An isoleucine flanked by two arginines lies on one strand of the target, an aminomethyltransferase (glycine cleavage system T protein) from Solirubrobacterales. A nanobody modelled against this strand was altered in steps, each compared with the running best. All structures and outcomes here were computed, and none was measured.

Target: MRAARAAGPAERLVPFVITGGGIARAGDPVVGGGEVTSGTHSPSLGVGIGMAYLPAGTARVGNRFEIDVRGRIRTAEVRTKPLYVRPEQPLA

Starting nanobody: EVQLVESGGGLVQAGGSLRLFCAASGFTVSSDYIAWLRQAPGKRREWVALIRPDGDTIYADSVKDRFTISRDNAKNTVSLQMNSLKPEDTAIYFCARFSTDEDPLWGQGTQVTVSS

Predicted structure:
Amino acid sequence: MRAARAAGPAERLVPFVITGGGIARAGDPVVGGGEVTSGTHSPSLGVGIGMAYLPAGTARVGNRFEIDVRGRIRTAEVRTKPLYVRPEQPLA
Amino acid sequence: EVQLVESGGGLVQAGGSLRLFCAASGFTVSSDYIAWLRQAPGKRREWVALIRPDGDTIYADSVKDRFTISRDNAKNTVSLQMNSLKPEDTAIYFCARFSTDEDPLWGQGTQVTVSS
């Protein structure tokens, strides 16, 4: 698998966050089509983040998708740049 | 003992339809991700369809609008309705359970052959 691939009109390169823990790596398949191109843990966000090619129809901000990380599913969500985890609660 | 058993494969002419079934025992099909994957000769295994525990579904672009994954909780089965079949849909189709914390559980596979 090439480390980078040209996106055609049918695919878009999008940033994502992992919502259920874990880290994806380049080359990990996206369920339904696509592939992770980069992935790491974000110490400032406290979650896994990365970039992936997704089919254009699923590349909408807020869409949930699953990544196959060596047989284990990790749930991800399409985001915009810069990558942020929405604050869950303000300070009381 | 947990298992998945596929059935419903066979030979069908292009443009035809076929329905695959995946029967689960030892666990409840709604508790994890259940998926269909396929492997054509000389190719890597690829995702076809997935149903999430909440019932939402995902399809590969190549089968979207032709294939439908469904879950029947009363029978503890997942099915794949395949319409408008093409020769390129020829493959061994596997049912599988995926989770976040355990290795996948695979069925033995069922052959689907689409003649032109």

Residues are numbered sequentially along each chain, without an antibody numbering scheme. In the starting model, the binder's CDR3 ran along the target's Gly71 to Arg74, pairing backbones at Ile73, while CDR2 met the target's Val31 and Glu66.

## Step 1: Y33E, F98H, D101Q

With Y33E in CDR1 and F98H and D101Q in CDR3, the predicted grip loosened greatly, and no reliable complex emerged. The binder's Tyr33 and Phe98 had both rested on target Ile73, and Asp101 had made a backbone hydrogen bond to target Arg72. More polar replacements probably covered the isoleucine poorly, and Glu33 may have repelled target Glu66.

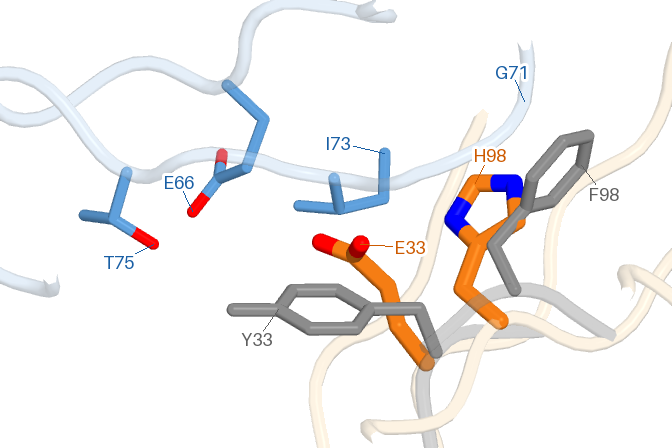
Y33E and F98H overlaid on the earlier pose near target Glu66 and Ile73, with old side chains gray, new ones orange and target residues blue. Each close-up shows one of several predicted models, with close polar atoms joined by dashes; the discussion ignores those that don't recur across predictions.

## Step 2: R52D, Y59L, F98L

When the binder carried R52D and Y59L in CDR2 with F98L, its predicted affinity fell steeply, leaving the pose uncertain. Binder Arg52 had formed a salt bridge with target Glu66, which aspartate would be expected to repel. Leucine also offered target Ile73 less surface than Phe98 had, whereas Tyr59 had only grazed target Gly32.

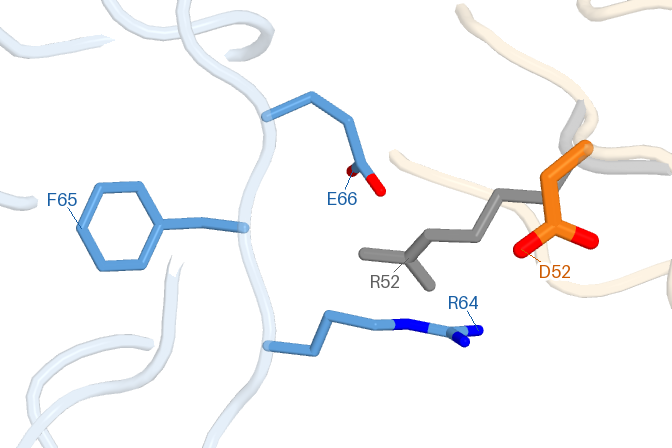
R52D overlaid on the earlier pose near target Arg64 and Glu66.

## Step 3: D32H, D103P, P104A

Introduced into the running best, D32H in CDR1 and D103P and P104A in CDR3 produced essentially no net change in predicted binding, and were not kept. Binder position 32 made no lasting contact. Pro103 replaced a salt bridge to target Arg72 with packing, and Glu102 lost its backbone bond to that arginine. Ala104, which has the amide hydrogen proline lacks, bonded to the backbone of target Gly71. Gains and losses may have cancelled.

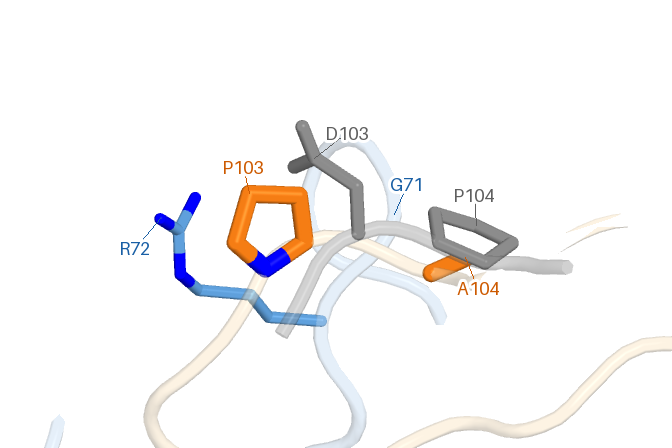
D103P and P104A beside target Gly71 and Arg72.

## Step 4: I58V, P104A

Following I58V in CDR2 and P104A, the target was predicted to be bound better, and this variant became the running best. The smaller Val58 still touched target Val31, and binder Leu50 now reached target Glu66. Ala104 both packed against and hydrogen-bonded to target Gly71, plausibly offsetting the backbone bonds that binder Asp101 and Glu102 lost to target Arg72. Neither swap was tested alone.

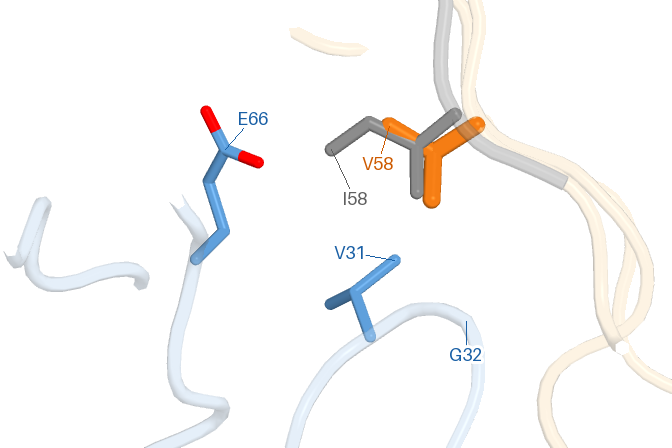
I58V near target Val31 and Gly32.

## Step 5: T100G, E102H

The modelled grip of the variant with T100G and E102H, both in CDR3, loosened, and it was set aside. Gly100 kept the backbone bond to target Arg74, and His102 remained peripheral. The contacts did not explain the decline, though glycine may have made the loop more flexible.

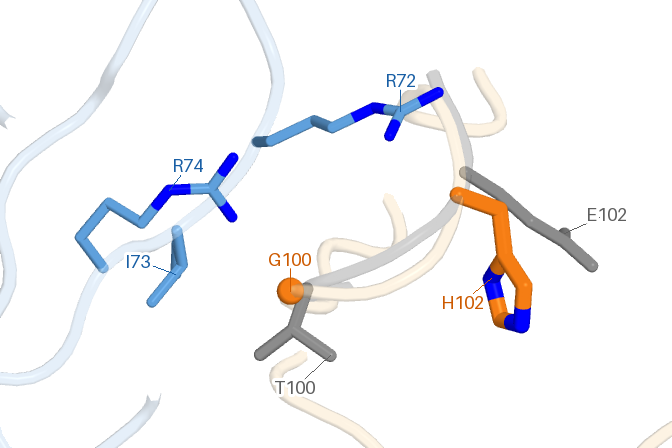
T100G and E102H along target Arg72 to Arg74.

## Step 6: F98L, D101E, D103Y

With F98L, D101E and D103Y in CDR3, predicted affinity fell sharply, and no pose was dependable. Glu101 conserved a charge at the margin, but Tyr103 could not form the salt bridge to target Arg72. Since step 3 had tolerated losing that bridge, tyrosine's bulk or the loss of the Phe98 ring seemed likelier causes.

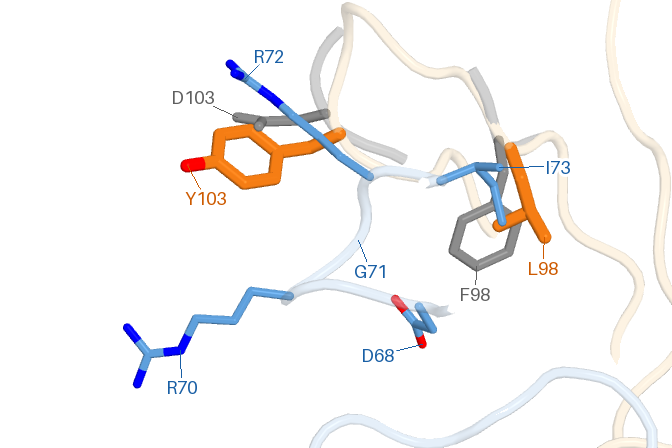
D103Y and F98L near target Gly71, Arg72 and Ile73.

## Step 7: Y59H, F98Y, D103P

Together, Y59H, F98Y and D103P produced a gain in predicted binding and were carried forward. Tyr98 preserved the ring's contacts with target Gly71 and Ile73, extended them to Asp68 and Arg72, and hydrogen-bonded to Asp68, presumably through its new hydroxyl. The binder's framework Trp47 also bonded to that aspartate. Pro103 lay against target Arg72, while His59 stayed marginal. The bonds to Asp68 offered a plausible explanation, although no swap was isolated.

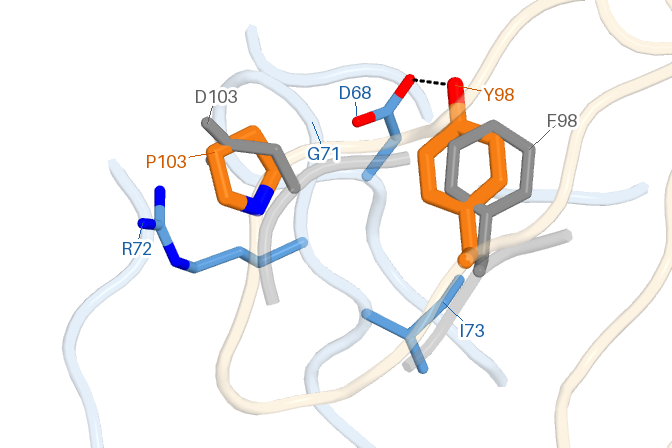
F98Y and D103P with target Asp68 and Gly71 to Ile73.

## Step 8: Y33H, T100Q, P103I

After Y33H, T100Q and P103I, the target was expected to be bound worse than by the running best. Gln100 added a hydrogen bond to the backbone of target Gly20, and Ile103 still leaned on target Arg72. His33, however, retained only target Glu66 and lost Ile73, suggesting that covering the isoleucine mattered more than an extra polar contact.

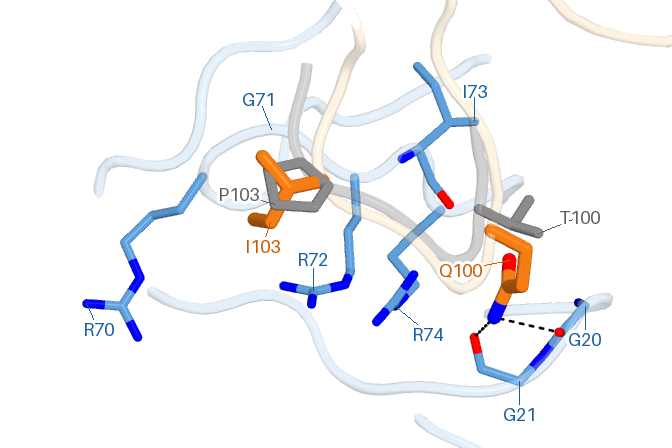
T100Q and P103I near target Gly20, Arg72 and Arg74.

## Step 9: I34M, D56S, E102R

The predicted grip tightened with I34M in CDR1, D56S in CDR2 and E102R in CDR3, giving a new running best. Met34 and Ser56 made no persistent target contact, and Arg102 only brushed target Gly71 and Arg72. Elsewhere, binder Trp47 gained target Pro29, Tyr33 left target Glu66, and Arg52 no longer sat near the like-charged target Arg64. Any benefit was therefore probably indirect.

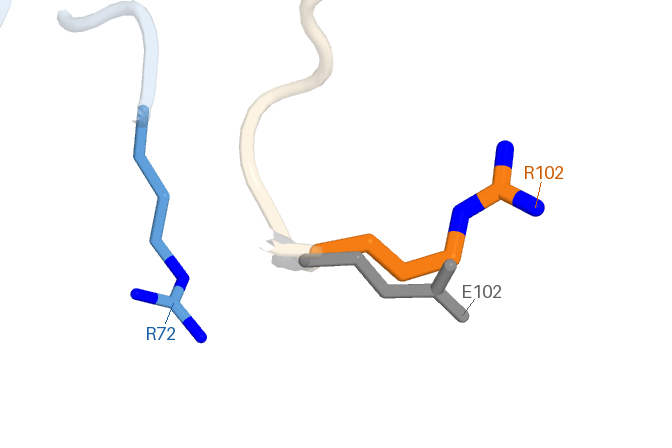
E102R beside target Arg72.

## Step 10: L50G, Y98F, S99Y

Once the binder carried L50G in CDR2 with Y98F and S99Y in CDR3, its computed affinity dropped greatly, with no credible pose. Glycine removed the side chain that had touched target Val31 and Glu66, and Phe98 lacked the hydroxyl for target Asp68. Tyr99 may have crowded the backbone pairing with target Ile73. Earlier designs had accommodated Phe98, so it was unlikely to be the sole cause.

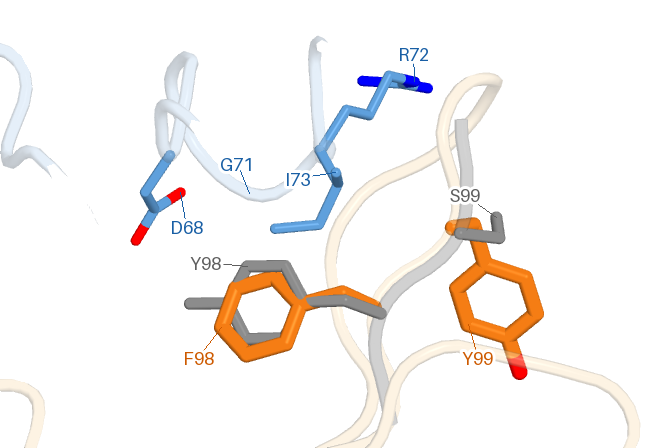
Y98F and S99Y overlaid on the earlier pose near target Asp68 and Ile73.

## Step 11: D101I, R102M, P103G

In CDR3, D101I, R102M and P103G produced a large loss in predicted binding and an unresolved placement. Binder positions 101 and 102 had hardly engaged the target, but Pro103 had rested on target Arg72. Glycine would forfeit both that surface and proline's rigidity.

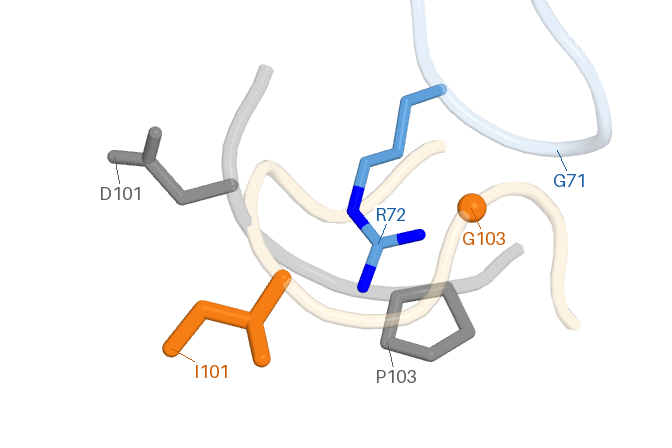
P103G and D101I overlaid on the earlier pose near target Gly71 and Arg72.

## Step 12: Y33H, Y98Q, T100V

Following Y33H, Y98Q and T100V, modelled binding was far worse, and the complex could not be placed with confidence. Both binder tyrosines on target Ile73 were gone, and glutamine, though able to hydrogen-bond, lacked a broad ring. Valine could in principle have kept the backbone bond to target Arg74.

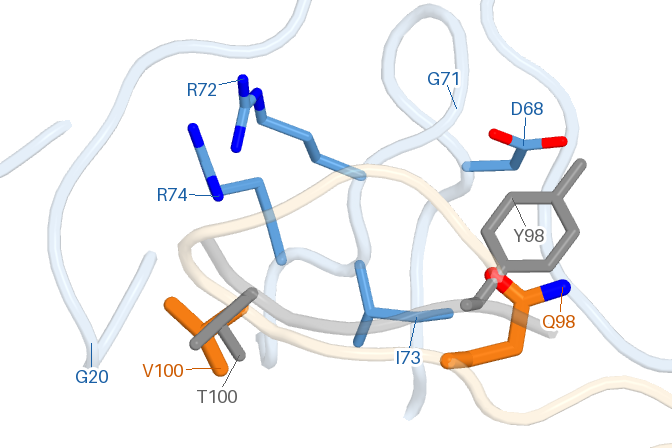
Y98Q and T100V near target Asp68, Ile73 and Arg74.

## Step 13: Y33N, R52Y

The expected grip of the Y33N, R52Y variant loosened drastically, without a trustworthy pose. Asn33 was probably too short and polar to cover target Ile73, and the neutral Tyr52 could not replace the salt bridge to target Glu66.

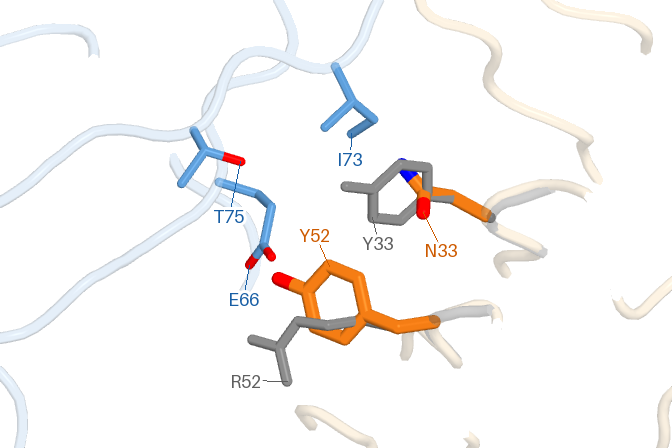
R52Y and Y33N overlaid on the earlier pose near target Glu66 and Ile73.

## Step 14: L50I, V58P, H59Y

With L50I, V58P and H59Y in CDR2, predicted affinity fell far, although a pose survived. Ile50 kept target Val31 but lost Glu66, and Pro58 shifted from Val31 to Gly32; Tyr59 remained marginal. In the binder's framework, Trp47 lost its bond to target Asp68 and its contact with Ile73, and Asp61 lost its backbone bond to target Gly32. Proline or the branched isoleucine may have distorted this flank.

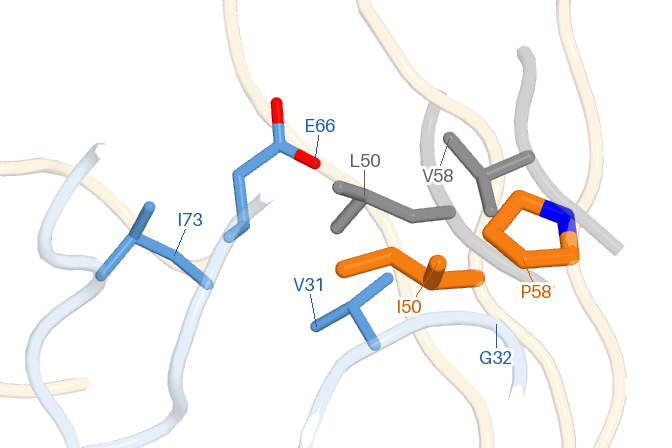
V58P and L50I near target Val31, Gly32 and Glu66.

## Step 15: R52E, P103I

Introduced into the running best, R52E and P103I produced a severe predicted loss, leaving the docking uncertain. Ile103 had packed against target Arg72 in step 8, so suspicion fell mainly on Glu52, which put a negative charge opposite target Glu66.

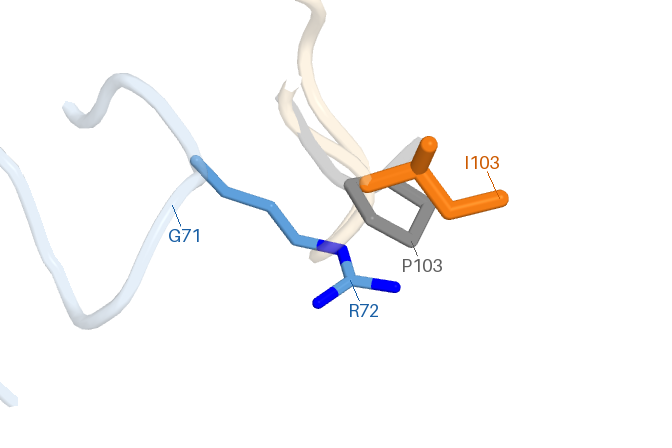
P103I overlaid on the earlier pose near target Gly71 and Arg72.

## Step 16: L50N, Y98D, S99E

After L50N, Y98D and S99E, the target was predicted to be bound far worse, with no convincing arrangement. Asn50 offered a polar group to target Val31, and Asp98 exchanged a ring for a charge likely to repel target Asp68. Glu99 added another acid where the binder had paired backbones with target Ile73.

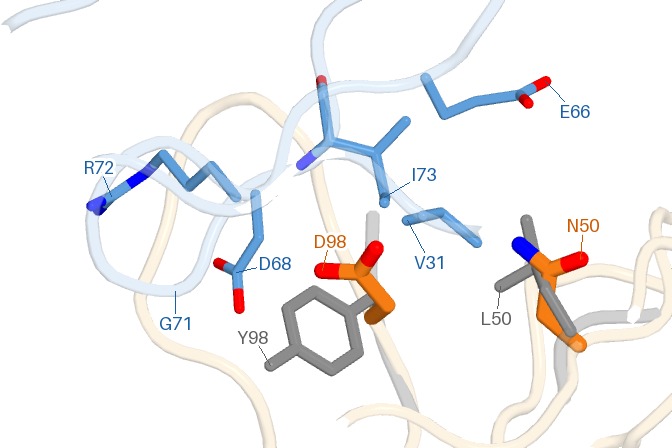
Y98D and L50N overlaid on the earlier pose near target Val31, Asp68 and Ile73.

## Step 17: Y33K, T100F, A104N

The computed grip loosened greatly with Y33K, T100F and A104N, and no pose was reliable. Lys33 removed a ring from target Ile73. The larger Phe100 and Asn104 may have hindered the close backbone approach to target Arg74 and Gly71, respectively.

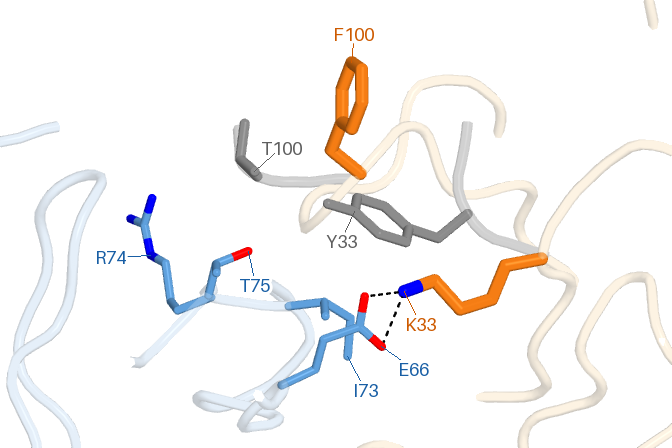
Y33K and T100F near target Glu66, Ile73 and Arg74.

## The resulting design

The overall best came from step 9 and combined I34M, D56S, I58V, Y59H, F98Y, E102R, D103P and P104A. Its predicted binding was far better than the starting design's, with a confidently modelled interface.

Final nanobody: EVQLVESGGGLVQAGGSLRLFCAASGFTVSSDYMAWLRQAPGKRREWVALIRPDGSTVHADSVKDRFTISRDNAKNTVSLQMNSLKPEDTAIYFCARYSTDRPALWGQGTQVTVSS

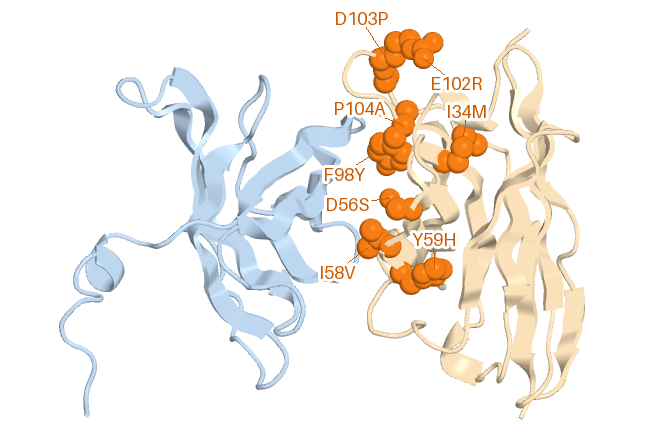
The final complex, with the target pale blue, the binder pale orange and side chains differing from the start as orange spheres.

Because swaps came in groups, preferences at single positions remained inferences. The predictions favored aromatic cover of target Ile73 by binder Tyr33, Trp47 and Tyr98, with the last two hydrogen-bonding to target Asp68. They favored a positive Arg52 opposite target Glu66, and nonpolar Leu50 and Val58 on target Val31, beside the backbone bond from binder Asp61 to target Gly32. In CDR3, compact Ser99, Thr100 and Ala104 suited backbone bonding to target Ile73, Arg74 and Gly71, while Pro103 served against target Arg72 without a salt bridge.

The predictions disfavored variants that placed acids opposite the target's Glu66 or Asp68, replaced the tyrosines at binder positions 33 or 98 with non-aromatic residues, put proline at 58, or brought glycine or bulky rings into the CDR3 stretch from 99 to 103.